The site on the bacterial recombination protein RecT posed a problem of mixed chemistry: greasy side chains from helices and strands lay among polar and charged groups, and a binder had to cover the former without leaving the latter stripped of water and unpaired. The binding effects described here came from computed structures, and neither the structures nor the outcomes were measured.

The target sequence was: MTADRMIRIVTTEIRKNPELAGCNQQSFIGSVVQCSQLGLEPGNALGHAYLLPFNKNKKNPQTGKWEVVSKDVQLIIGYRGMIDLARRSGQIVSISARTVRDGDNFHFEYGLNESLTHIPGENEDSPITHVYAVAKLKDGGIQFEVMTKNR

The starting design, a 92-residue minibinder, was: RRFLRDAEALLRQPVRLEEYDAEDDDDGDDYYFAGSDDDDDDDDEEDEALDRYARIAAREADELSEEVYARFRVLFRFFRRQVREWRRRLRQ

Three binder helices met the target, the third supplying most of the interface. Each candidate was made from the running best, initially this design.

Once Val15Gln, Ala61Met and Leu75Trp were made together, the predicted interaction was severely undermined. In the binder, Val15 had rested on target Phe54, Ala61 had grazed target Tyr50, and Leu75 had nestled among target Tyr79, Met82 and Ile95. The candidate could not be placed reliably on RecT, and this result alone could not apportion blame among the swaps.

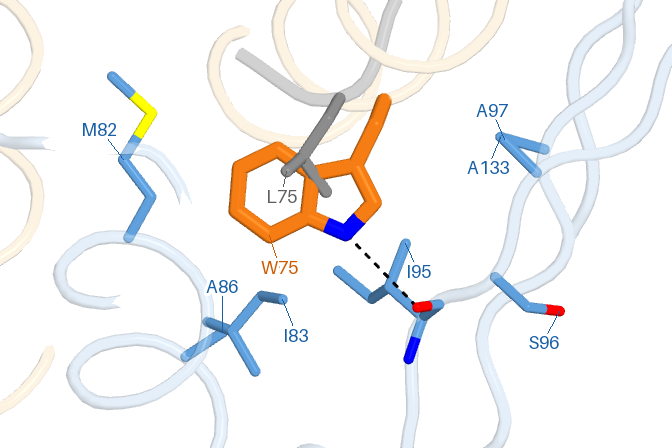
Leu75Trp is shown with the old side chain gray, the new one orange and target residues, including Met82, Ile83 and Ile95, blue. Each close-up shows one of several predicted models, with close polar atoms joined by dashes; the description keeps to bonds found in a majority of the models.

Per the model, Leu75Trp alone probably lowered affinity a great deal. Again no dependable pose emerged. The indole was presumably too bulky for the space that leucine had filled between target Tyr79, Met82 and Ile95. This swap was enough to account for the previous loss, though it did not show its two companions to be harmless.

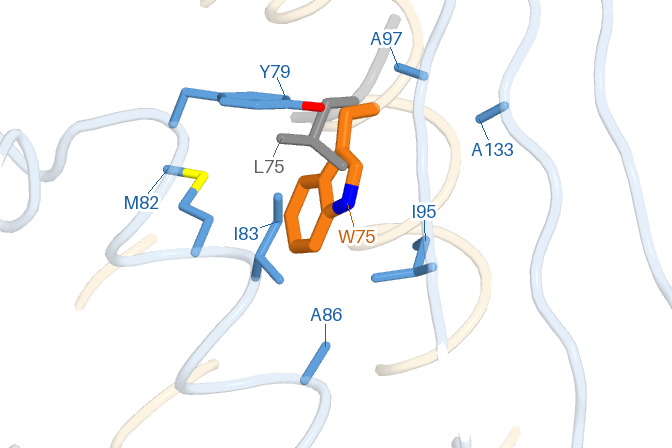
Leu75Trp is shown among target Tyr79, Met82, Ile95 and Ala97.

With Phe79Ala, predicted binding came out weaker than for the running best. The ring, on the binder's third helix, had covered target Met82, Leu85 and Ala86. The alanine variant had no well-defined placement, but a methyl group probably left too much of this nonpolar patch uncovered.

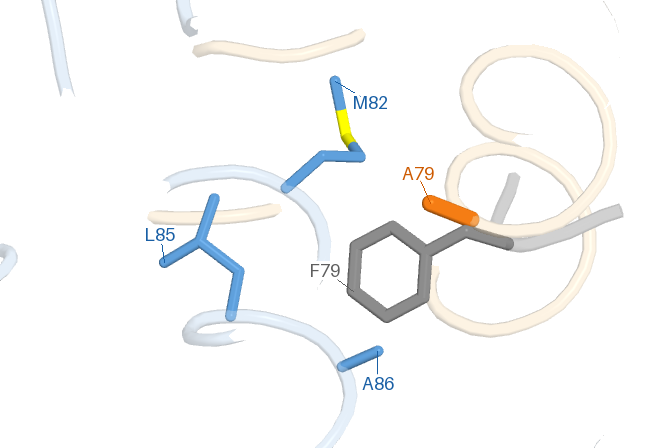
Phe79Ala is shown beside target Met82, Leu85 and Ala86.

In terms of predicted binding, Glu19Arg was an improvement, and it was carried forward. The glutamate, in the first helix, had only brushed target Asn55, and the arginine found no lasting partner. Elsewhere, binder Asp6 gained contact with target Leu38, and binder Phe72 with target Gly78 and Met82, while binder Leu11 left Met82. The charge reversal may have acted indirectly, since no contact of the arginine explained the gain.

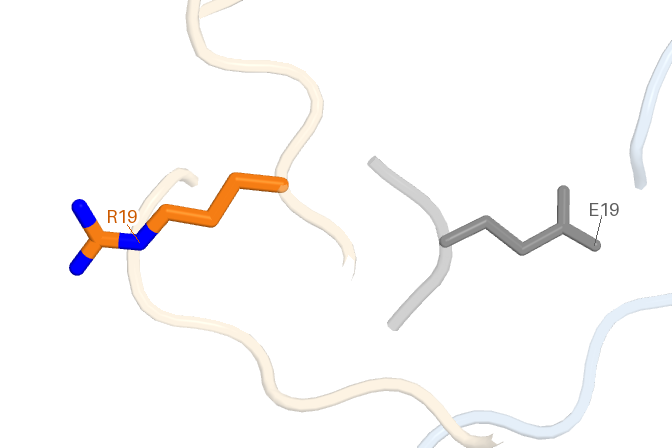
Glu19Arg is shown with the old binder laid onto the new pose and no target residue near enough to draw.

When Asp6Asn, Asp47Ile and Leu75Phe were combined, modelled binding suffered. Binder Asn6 only skimmed target Gln37 and Leu38, where aspartate had leaned on Leu38, and position 47 made no steady contact in either form. Binder Phe75 kept leucine's neighbours and also reached target Ser96 and Ala97, but binder Arg71 lost a hydrogen bond to target Tyr79, and binder Ala70 left target Val131. The larger ring may have nudged the third helix aside, consistent with the tryptophan result, although its effect was not isolated.

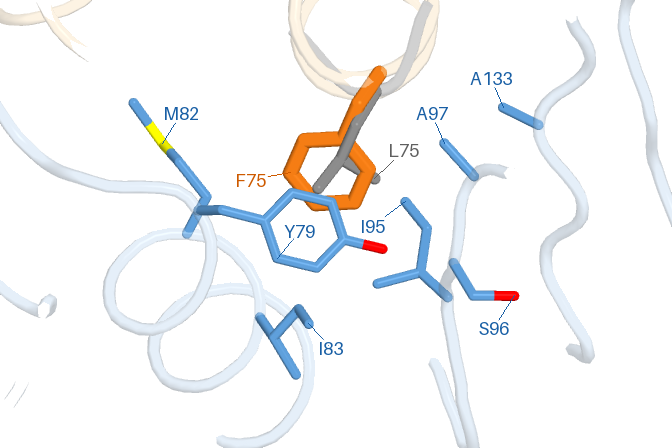
Leu75Phe is shown with target Tyr79, Met82, Ile95, Ser96 and Ala97.

Once Glu18Arg, Ala34Glu and Phe79Leu were made, the predicted interaction was strengthened, and all three entered the running best. Binder position 18 gave up a faint contact with target Asn57, while Glu34, in a binder loop, settled against target Trp66. Binder Leu79 still met target Met82 and Ala86, though not Leu85. Leucine apparently retained nonpolar bulk that alanine had lacked, but no single swap could be credited.

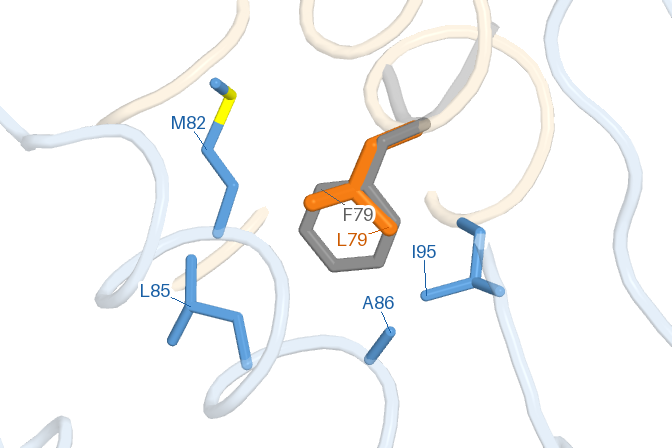
Phe79Leu is shown near target Met82, Leu85, Ala86 and Ile95.

Per the model, Arg71Thr probably left affinity about the same, and it was not adopted. The third-helix arginine had lain along target Ala97, Arg98 and Thr99, hydrogen bonding to Tyr79 and the Ala97 backbone. Threonine kept only the packing against Ala97 and Arg98. Those hydrogen bonds seemingly added little, as can happen when water competes for the same groups.

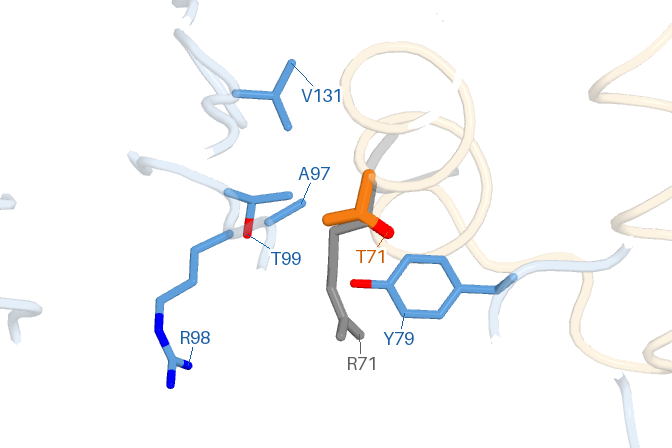
Arg71Thr is shown beside target Tyr79, Ala97, Arg98 and Thr99.

With Phe3Leu, computed binding came out far weaker than for the running best. This first-helix ring had spanned target Leu38, Leu85, Arg88 and Ser89, whereas leucine reached only Leu38 and Arg88. Binder Asp6 and Leu10 also lost hold of target Leu38, suggesting that the broad ring helped to seat this stretch of helix.

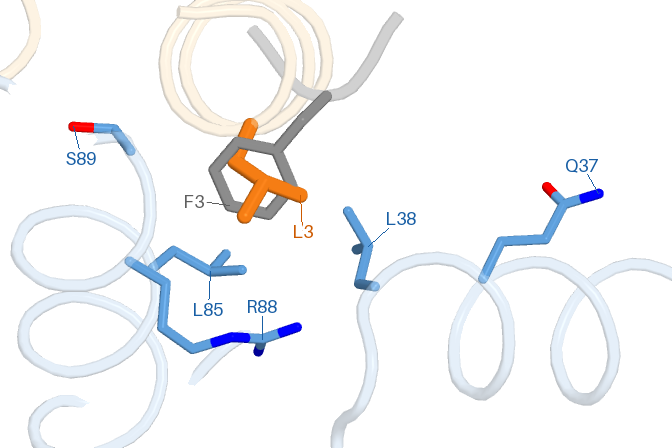
Phe3Leu is shown among target Leu38, Leu85, Arg88 and Ser89.

In terms of predicted binding, Val74Lys was a long step backward. The valine, on the third helix, had sat against target strand residues Val131, Tyr132, Ala133 and Met147. No credible arrangement was found with lysine, probably because its long, charged side chain was costly to bury on that largely nonpolar surface.

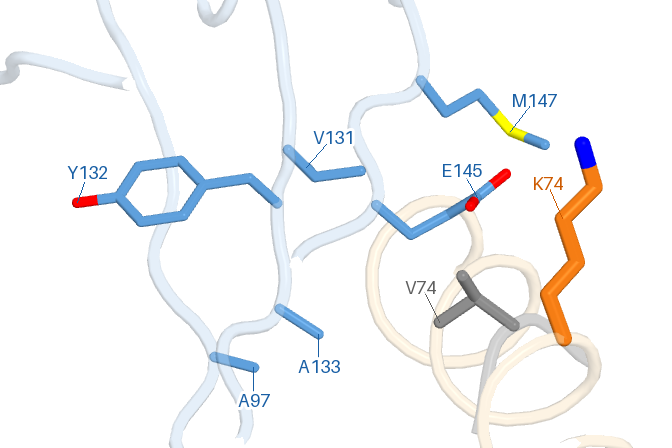
Val74Lys is shown against target Val131, Tyr132, Ala133 and Met147.

In the case of Tyr53Val, modelled binding suffered. From the second helix, the tyrosine had lain over target Ile76 and Ile77 and hydrogen bonded to the Ile77 backbone. Valine, shorter and without a hydroxyl, scarcely reached Ile76. Either the lost packing or the lost bond could have been responsible.

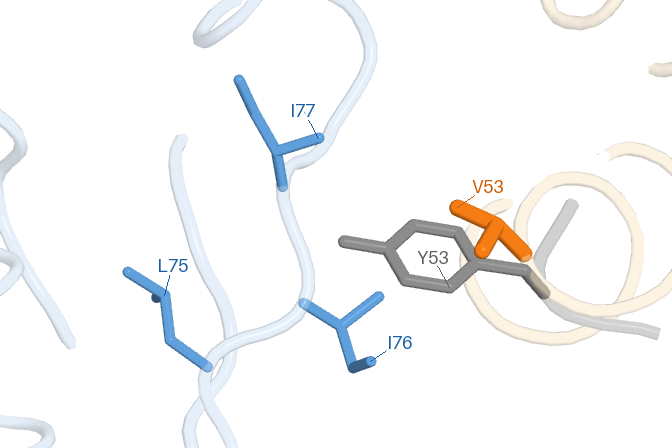
Tyr53Val is shown beside target Leu75, Ile76 and Ile77.

Once Trp86Leu was made, the predicted interaction was badly undermined. The indole, late in the third helix, had covered target Ser89, Gln91 and Ile92, and without it the binder's position became uncertain. Leucine was presumably too small to replace a wide, flat ring on this partly polar surface.

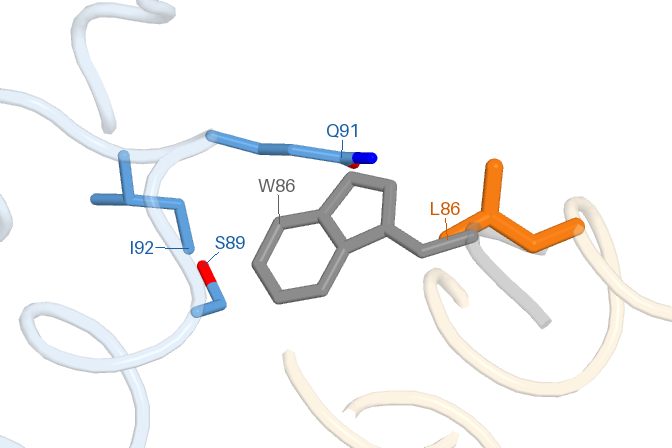
Trp86Leu is shown with target Ser89, Gln91 and Ile92.

Per the model, Phe76Trp probably lowered affinity. The third-helix phenylalanine had bridged target Ile77 and Met82, but tryptophan touched only Met82, and binder Phe78 parted from target Phe144. As at neighbouring position 75, added bulk seemed to disturb the fit.

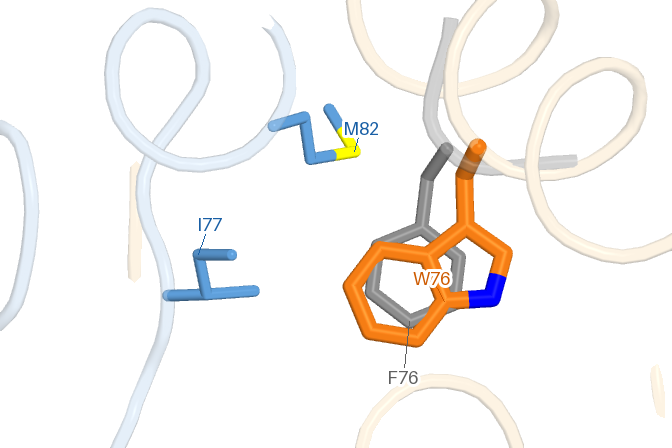
Phe76Trp is shown near target Ile77 and Met82.

With Tyr31Trp, predicted binding came out stronger, and this candidate became the running best. The loop tyrosine had rested on target Phe54, whereas tryptophan merely grazed target Trp66. However, binder Tyr20 now took up Phe54, and binder Leu11 and Leu17 gained contact with target Leu85 and Gln74, respectively. The benefit more plausibly arose from this rearrangement than from the indole's own contact.

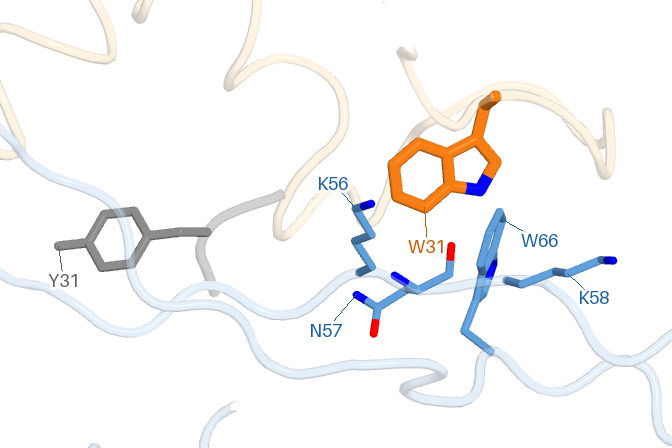
Tyr31Trp is shown near target Lys56, Asn57, Lys58 and Trp66, with the old binder laid onto the new pose.

In terms of computed binding, Arg52Val was a large step backward. The second-helix arginine had made only glancing contact with target Phe54, and valine made none that lasted, a difference too small to explain the outcome. Further away, binder Ala7 and Leu11 left target Leu85, and binder Gln13 lost its hydrogen bond to target Gln74. The altered charge or valine's lower helix propensity may have contributed.

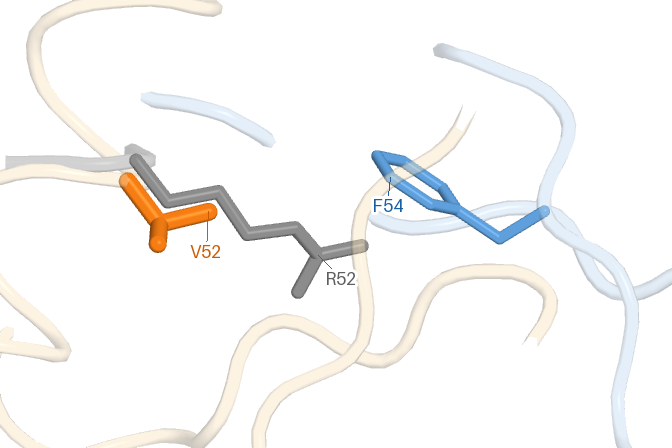
Arg52Val is shown beside target Phe54.

As for Tyr32Phe, Arg73His and Leu79Phe together, predicted binding suffered greatly. Binder position 32 lost its contact with target Lys58, binder His73 pressed on target Met147 where arginine had only brushed it, and binder Phe79 met the same target residues as leucine by then did: Met82, Leu85 and Ala86. The first helix again lost those contacts through Ala7, Leu11 and Gln13. The responsible swap could not be singled out.

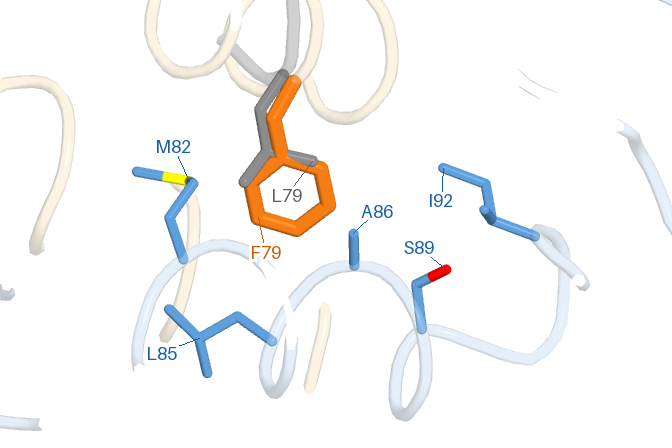
Leu79Phe is shown among target Met82, Leu85, Ala86, Ser89 and Ile92.

The best design overall carried Glu18Arg, Glu19Arg, Tyr31Trp, Ala34Glu and Phe79Leu, and was predicted to bind far better than the start.

Its sequence was: RRFLRDAEALLRQPVRLRRYDAEDDDDGDDWYFEGSDDDDDDDDEEDEALDRYARIAAREADELSEEVYARFRVLFRFLRRQVREWRRRLRQ

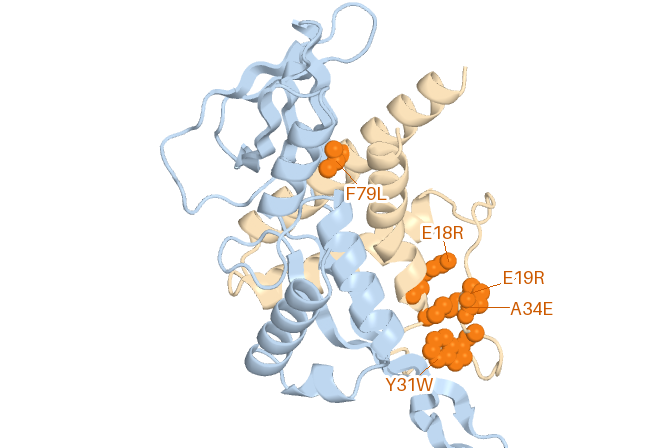
The final complex is shown with the target pale blue, the binder pale orange and the side chains that differ from the start as orange spheres.

Taken together, the predictions favored a closely fitted, nonpolar face on the binder's third helix: a compact valine at 74 against the target strands, leucine at 75 and phenylalanine at 76 around target Met82, and a hydrophobic side chain larger than alanine at 79, leucine in the best design. Around this core they favored aromatic rings at binder positions 3, 53 and 86, facing target Leu38 and Leu85, Ile76 and Ile77, and Ser89, Gln91 and Ile92, respectively. Binder position 71 tolerated threonine, while Arg19 and Trp31 helped at the periphery, apparently indirectly. The changes to avoid were trading the outer rings for smaller aliphatic groups, enlarging 75 or 76 to tryptophan, placing lysine at 74, and replacing Arg52 with valine, however lightly it touched the target.